Student: The target is the neurogenic locus notch like protein from Legionella.

Target sequence: MHHQTLAIFIFMAFSTVTSAQCIQDQYGEVVCGKGACLTDSNLKVVCSPYKNGECEKDSYGKVICGPGQCLRNRDGSVVCSTYPEGGCAKDQYGEVVCGAGECVKDRNGMVVCGGEGESCELNSYGEVKCGK

Starting minibinder: DYDKKLFENKDAIIELEVFLNKKNGKYAGDFKVYDKDGDEIYKGAINANLKDKSKLSDEQIKKILEIIEKIIIEKKESGEDGIFYFKKDITFN

Predicted complex (target, then binder):
């Protein structure tokens, strides 16, 4: 297999029990962060400064990070939850809605988010039910 | 913390953005996975360690990375370099 495959396995073993993410850049140099990392349009690796935080690229390829999940909005901007492990989802219009817990889209295309530490799921009627 | 519901559907969509460096033959980039309804279920770098709270299993991510490597090899062999985008429907077994 190629060198990139070997690097992936090495990083997987190193970070399986921690919140840190490490990736190799285009020169083979390792970059690590407290949260997730993405590569911007200038090929610079940008990592979330938040433990378990995520990042997303805007329509210009700029990496924006936050404490929780991040998604690209329909206007090309990035919206992030301001809560650790907070989620985001897109509604039927493509608008990003974020909250303190998991976010899911109901059958009507509306986003419902749980509170801190809550997960959410659709029941058989397409209704969102959240709880710990 | 909440229990993560694993992705159980067979069908997904991969979206890939990769830079291939012609000078050293190395590559870097990111990919996203969407369900059939277009909702993002995974996002990550192609050479990063696995996230411990992913909706995708290690086996699913491994399959995706193998597909991505094949695409990158084909691009290298065609002599292409620079940024390329790729979108592909995939099916998990």
């Amino acid at each position: 297999m190629h060198h990139q495959t070997l690097a992936i396995f090495i990083f997987m073993a190193f970070s399986t029990v921690t919140s840190a993410q490490c990736i190799q850049d285009q020169y083979g140099e390792v970059v690590c962060g407290k949260g997730a990392c993405l590569t911007d349009s200038n090929l610079k690796v940008v990592c979330s400064p938040y433990k378990n935080g995520e990042c997303e690229k805007d329509s210009y390829g700029k990496v924006i990070c936050g404490p929780g999940q991040c998604l690209r909005n329909r206007d090309g901007s990035v919206v992030c939850s301001t809560y650790p492990e907070g989620g985001c989802a897109k509604d039927q219009y493509g608008e990003v809605v974020c909250g303190a817990g998991e976010c899911v889209k109901d059958r009507n295309g509306m986003v419902v988010c749980g509170g801190e530490g809550e997960s959410c799921e659709l029941n058989s009627y397409g209704e969102v039910k959240c709880g710990k | 913390d909440y229990d993560k519901k694993l992705f159980e559907n067979k069908d997904a969509i991969i979206e890939l953005e990769v830079f291939l460096n012609k000078k050293n033959g190395k590559y870097a980039g990111d990919f996203k996975v969407y369900d059939k309804d277009g909702d993002e279920i995974y996002k990550g770098a192609i050479n990063a360690n696995l996230k411990d709270k992913s909706k995708l299993s290690d086996e699913q991510i491994k399959k995706i990375l193998e597909i991505i490597e094949k695409i990158i090899i084909e691009k290298k062999e065609s002599g292409e370099d620079g940024i390329f985008y790729f979108k592909k429907d995939i099916t998990f077994n």

Tutor: All structures and outcomes here are a structural model's predictions, plausible but untested by experiment.

Student: What does Y2->S + G29->N + L50->W do?

Tutor: It is predicted to weaken binding greatly. In the parent, Y2 rests against target S119 and loop residue L50 against target M12. Shrinking one and enlarging the other may spoil those fits, but the variant has no reliable pose to inspect.

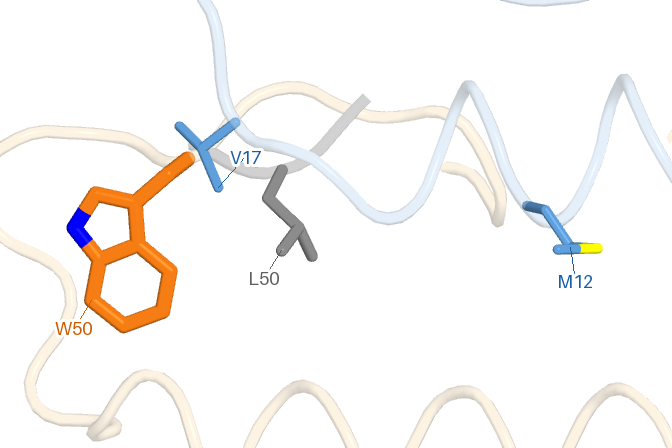
L50->W near target M12 and V17, with the old side chain gray, the new one orange and target residues blue. These views use one predicted model apiece and draw its polar contacts as dashes; a bond that most other predictions lack is treated as absent in the text.

Student: And K26->R + E40->P + E69->M?

Tutor: Computed binding goes down sharply, leaving no clear placement. The parent's E40 lies against target L71, near the like-charged target E56. Proline removes that possible repulsion, but also restricts the backbone, which may distort the loop.

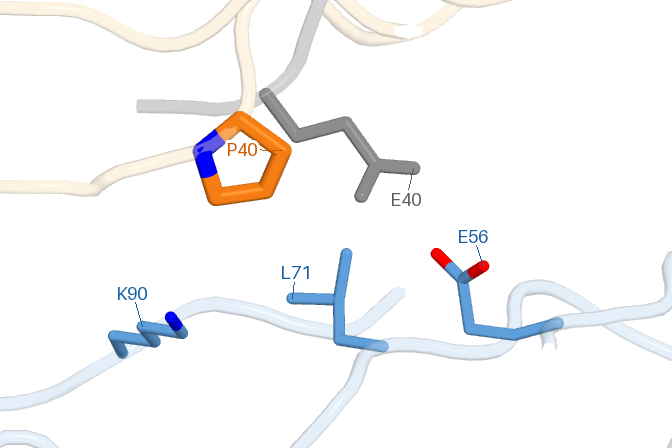
E40->P with target E56, L71 and K90.

Student: How does Y2->I + D30->N + E69->I fare?

Tutor: The modelled interface deteriorates badly. D30, on the parent's second strand, touches target L38, hydrogen-bonds to the backbone of target T39 and forms a salt bridge with target K57. Asparagine has a similar shape but no charge, a plausible cost, though the other mutations may contribute.

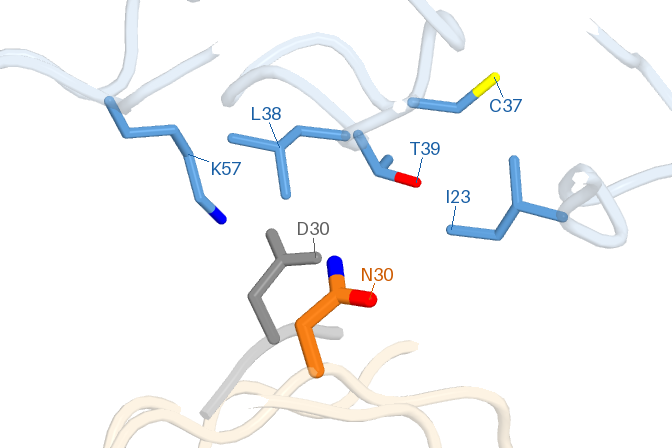
D30->N with target L38, T39 and K57.

Student: What about A48->Y + E69->D?

Tutor: This variant is predicted to bind far more weakly. The parent's small loop residue A48 sits against target Q21, where a tyrosine ring may not fit. No dependable pose emerges to confirm that.

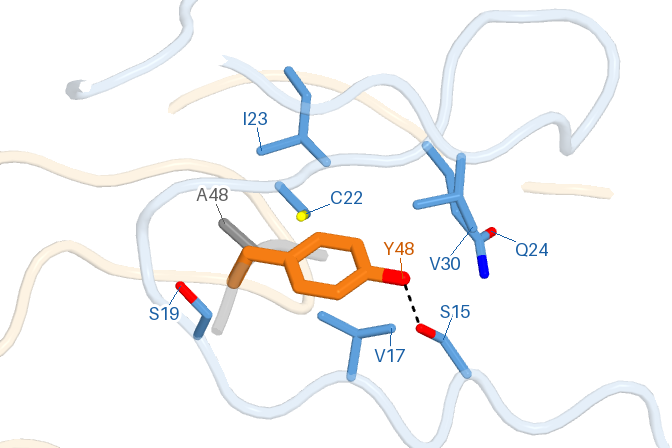
A48->Y among target C22, I23 and Q24.

Student: And G29->S + I46->F?

Tutor: The pair is predicted to be very harmful. In the parent, G29 only grazes target T39 and I46 has no lasting partner on the target, so contacts do not explain the loss.

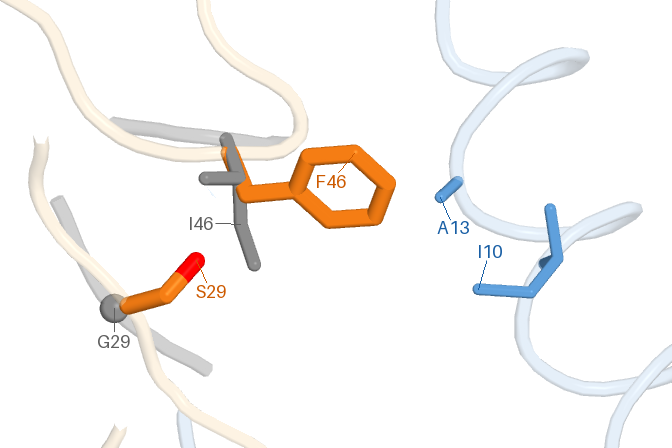
G29->S + I46->F with target I10 and A13.

Student: What happens with Y2->D + E69->T + I73->R?

Tutor: Computed binding goes down steeply. Aspartate replaces the ring that meets target S119 with a small charged group. The other two mutations lie on the binder's second helix, at positions without steady target contacts, so any effect of theirs may be indirect.

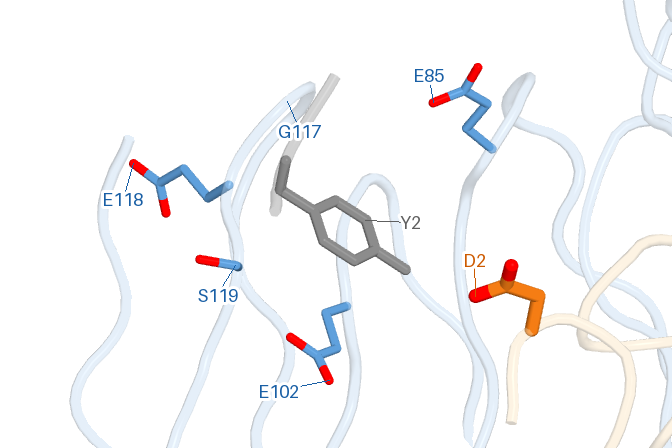
Y2->D overlaid on the parent's pose, near target E118 and S119.

Student: How about G29->V + E69->K?

Tutor: The modelled interface deteriorates severely. Valine adds a branched side chain near target T39, and lysine reverses a charge on the binder's helix. Neither position does much at the parent's interface, so the cause is unclear.

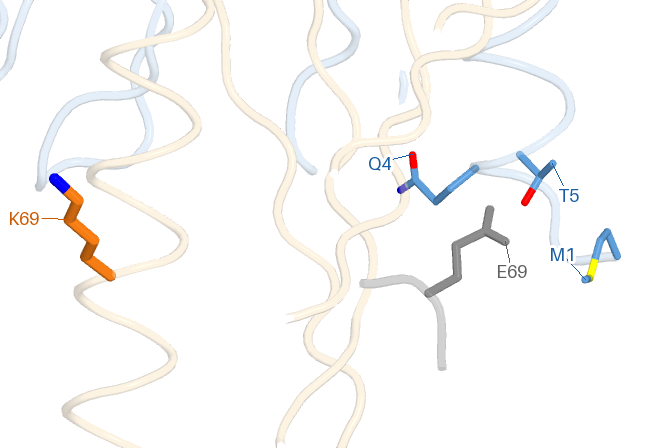
E69->K overlaid on the parent's pose, with target M1, Q4 and T5.

Student: And K32->Y + N47->Y + E69->A?

Tutor: These are predicted to weaken binding substantially. The parent's K32 pairs with target E56, while N47 lies against target Q24. Tyrosine cannot keep that salt bridge and may crowd the loop at 47, although the variant's placement is uncertain.

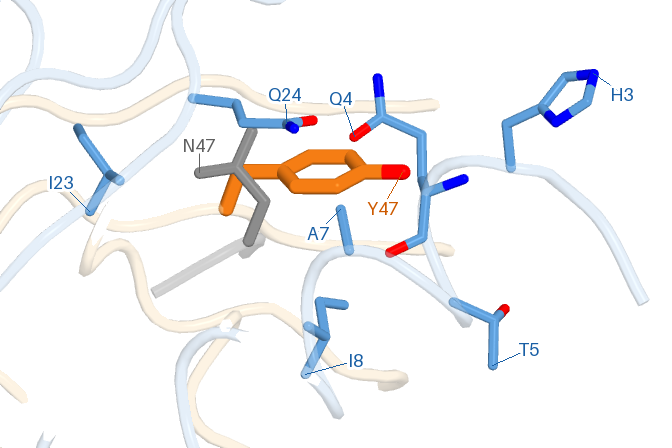
N47->Y overlaid on the parent's pose, near target I23 and Q24.

Student: What comes of Y27->L + K43->Y + L65->F?

Tutor: It is predicted to bind much more weakly. K43, on the parent's third strand, forms a salt bridge with target E56 and hydrogen bonds to the backbones of target C55 and C70. Lysine's flexible chain and charged tip can serve several partners at once, which a rigid, neutral ring probably cannot.

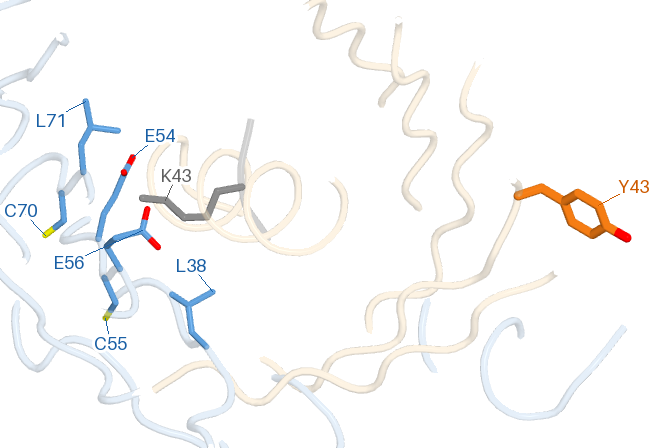
K43->Y overlaid on the parent's pose, with target C55, E56 and C70.

Student: And Y27->F + A45->S?

Tutor: Computed binding goes down a long way. The parent's A45 touches target I23, a greasy neighbour that may suit a methyl group better than a hydroxyl. Binder Y27 makes no regular target contact, but its mutation could matter too.

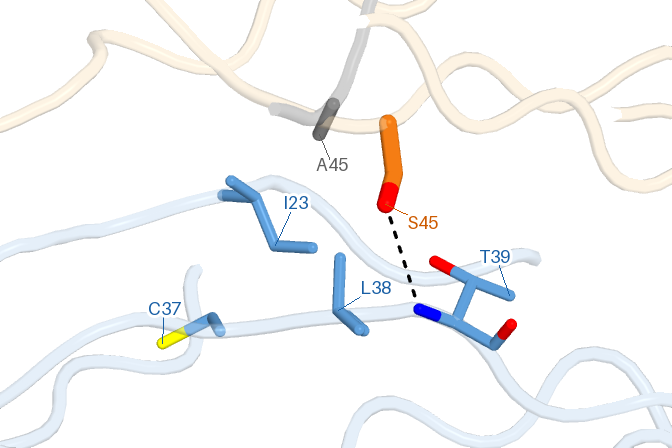
A45->S with target I23, C37 and L38.

Student: What does I46->T + I83->L do?

Tutor: The modelled interface improves greatly, and this variant becomes the parent. Unlike the isoleucine, loop residue L83 reaches target L43, perhaps because leucine branches farther from the backbone. Binder position 46 still lacks a steady contact, though its share cannot be separated.

The binder also shifts: F19 gains contacts with target D25 and T39, and N21 hydrogen-bonds to target Q24. In exchange, binder N24 loses its bond to the backbone of target Q26, and binder A28 leaves target D25.

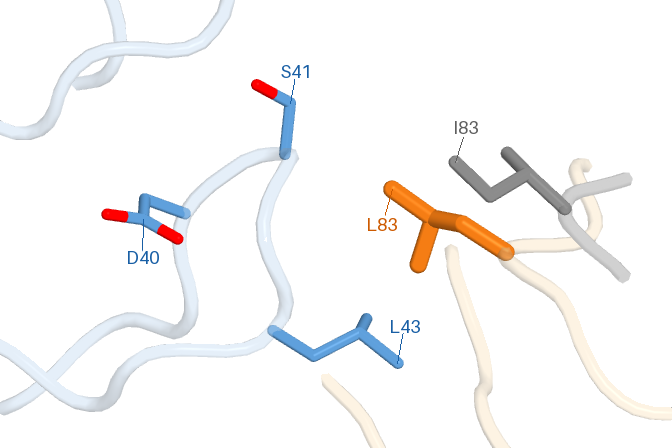
I83->L with target D40, S41 and L43.

Student: How does N21->S + I73->M compare with that parent?

Tutor: It is predicted to be very harmful. Serine, on the binder's first strand, seems too short to keep the hydrogen bond to target Q24 and merely brushes target Q26. As the binder moves, F19 loses target D25 and T39, and K22 loses its backbone pairing with target Q26.

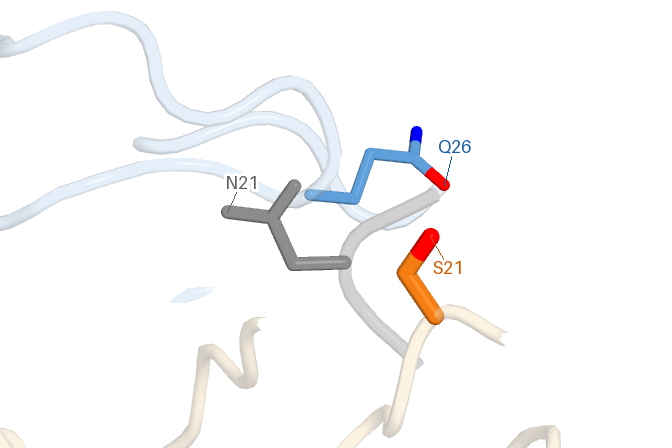
N21->S near target Q26, with the parent overlaid on the variant's pose.

Student: And D30->E + N49->Q?

Tutor: Computed binding goes down heavily. The binder's longer E30 actually adds a hydrogen bond to target T39 and a salt bridge to target K57, which this parent's D30 lacks. But position 49 leaves target F11, and in the shifted pose binder F19 and N21 lose their recent gains. Local benefits apparently fail to cover losses elsewhere.

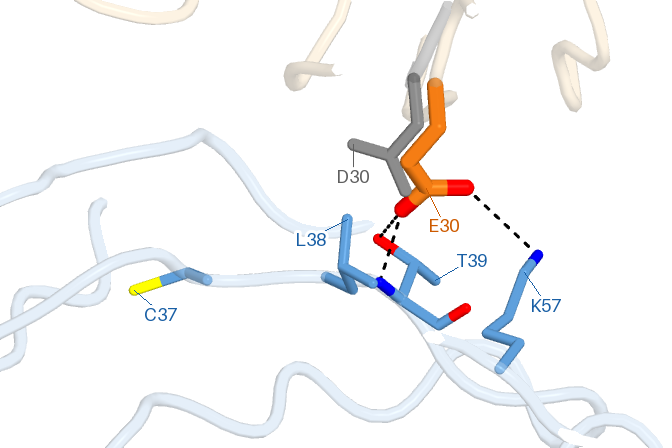
D30->E with target L38, T39 and K57.

Student: What about D30->Q + N49->D + E69->L?

Tutor: The variant is predicted to bind far more weakly, with no settled pose. Glutamine lengthens and neutralizes the side chain that fits against target L38 and T39, while aspartate puts a charge where the parent touches target F11. Either could be costly.

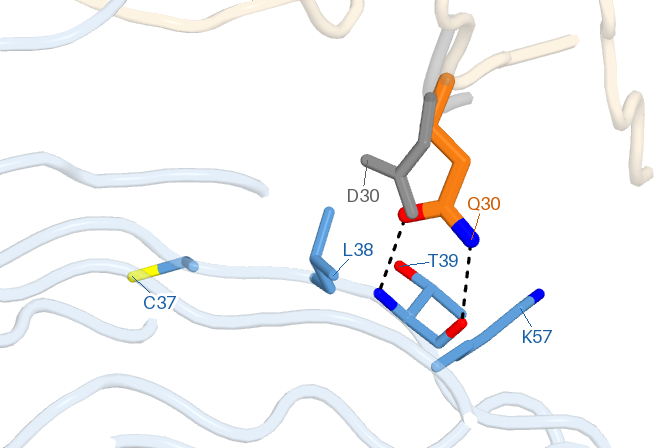
D30->Q with target L38, T39 and K57.

Student: And L50->M + D52->Q + K88->Q?

Tutor: This set is predicted to strengthen binding and is carried forward into the parent. Where L50 only skims target A20, the flexible M50 lies along target S19, A20 and Q21. Binder Q52 gains a hydrogen bond to target Q21, perhaps through its longer reach, while position 88 stays uninvolved. The pose adjusts, bringing binder N49 to target A20 and Q21, and binder D30 against target K57.

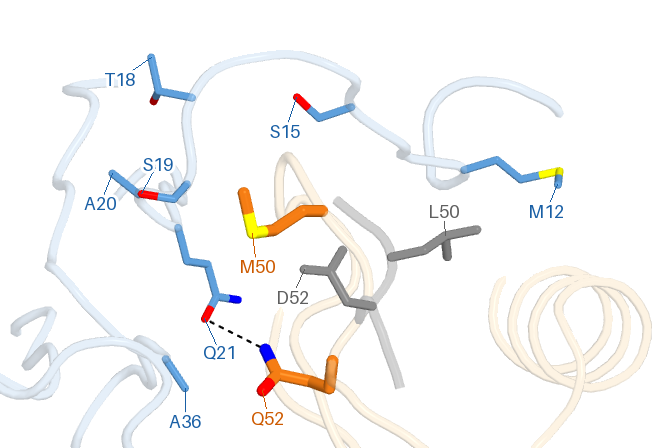
L50->M + D52->Q with target S19, A20 and Q21.

Student: What happens with D30->I + N49->V + L83->Q?

Tutor: The modelled interface deteriorates drastically. Isoleucine cannot form the parent's salt bridge to target K57, and valine lacks the amide of N49, a residue that hydrogen-bonds to the target backbone at A20 and C22. Glutamine also brings a polar group toward target L43. All three are plausible mismatches.

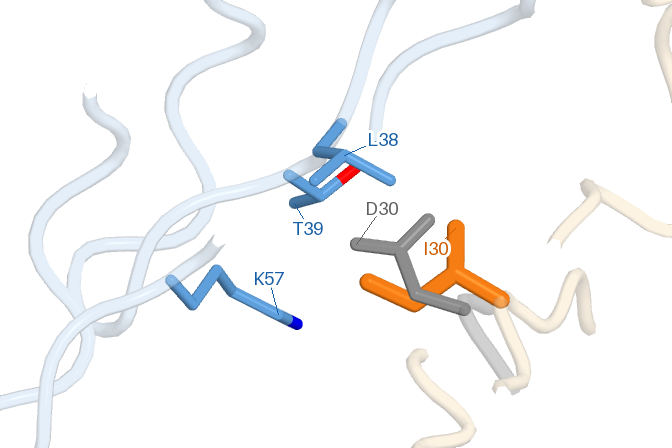
D30->I overlaid on the parent's pose, with target L38, T39 and K57.

Student: And A28->L + D39->M + L83->V?

Tutor: Together they are predicted to be strongly harmful. Methionine gives up the binder loop's salt bridge with target K105, and valine may be too short to reach target S41 and L43. Without a trustworthy pose, their roles remain guesses.

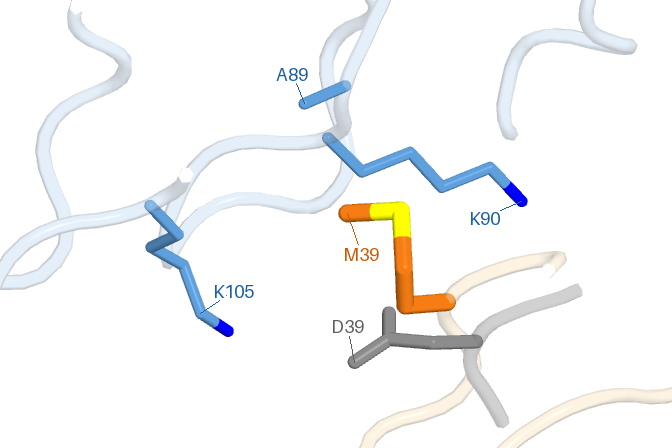
D39->M with target K90 and K105.

Student: How does L20->Y + Y34->Q + A48->L fare?

Tutor: Computed binding goes down sharply. Binder L48 makes fuller contact with target C22 and I23 than alanine does, while positions 20 and 34 lose their faint contacts. The binder shifts, separating F19 from target D25 and T39, and N21 from target Q24, which may outweigh the added packing.

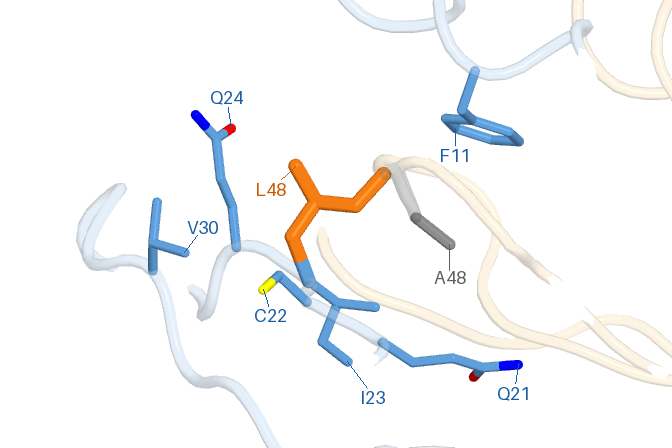
A48->L with target C22, I23 and Q24.

Student: And K23->L + K43->N + A48->G?

Tutor: This is predicted to weaken binding greatly, and no clear pose results. The parent's K23 touches target G28, while K43 ties together target C55, E56 and C70. Asparagine is neutral and probably too short for that job, and glycine may loosen the loop at 48.

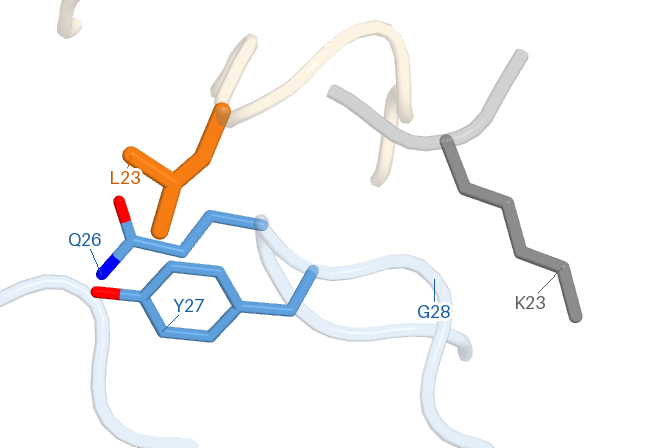
K23->L overlaid on the parent's pose, with target Q26, Y27 and G28.

Student: Which design comes out best overall?

Tutor: The one carrying I46->T + L50->M + D52->Q + I83->L + K88->Q. It is predicted to bind far more tightly than the start, with a confidently modelled interface.

Its sequence: DYDKKLFENKDAIIELEVFLNKKNGKYAGDFKVYDKDGDEIYKGATNANMKQKSKLSDEQIKKILEIIEKIIIEKKESGEDGLFYFKQDITFN

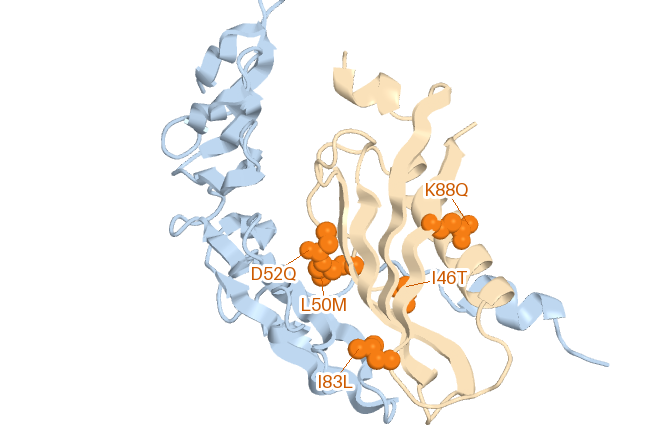
The final complex, with the target pale blue, the binder pale orange and side chains that differ from the start as orange spheres.

Student: So what does this target want from a binder?

Tutor: The predictions favor hydrophobic side chains at binder F19 and L83, around target L43, and a flexible one at M50, along target S19 to Q21. They favor amides at binder N21, N49 and Q52, hydrogen-bonding along target A20 to Q24. Complementary charges complete the interface: binder E17 and D30 meet target K57, binder K32 and K43 meet target E56, and binder D39 meets target K105.

They disfavor variants that remove those charges, add bulk at binder position 48, or gain a local contact while displacing binder F19 and N21. Every variant combines mutations, so each preference at a single position remains an inference.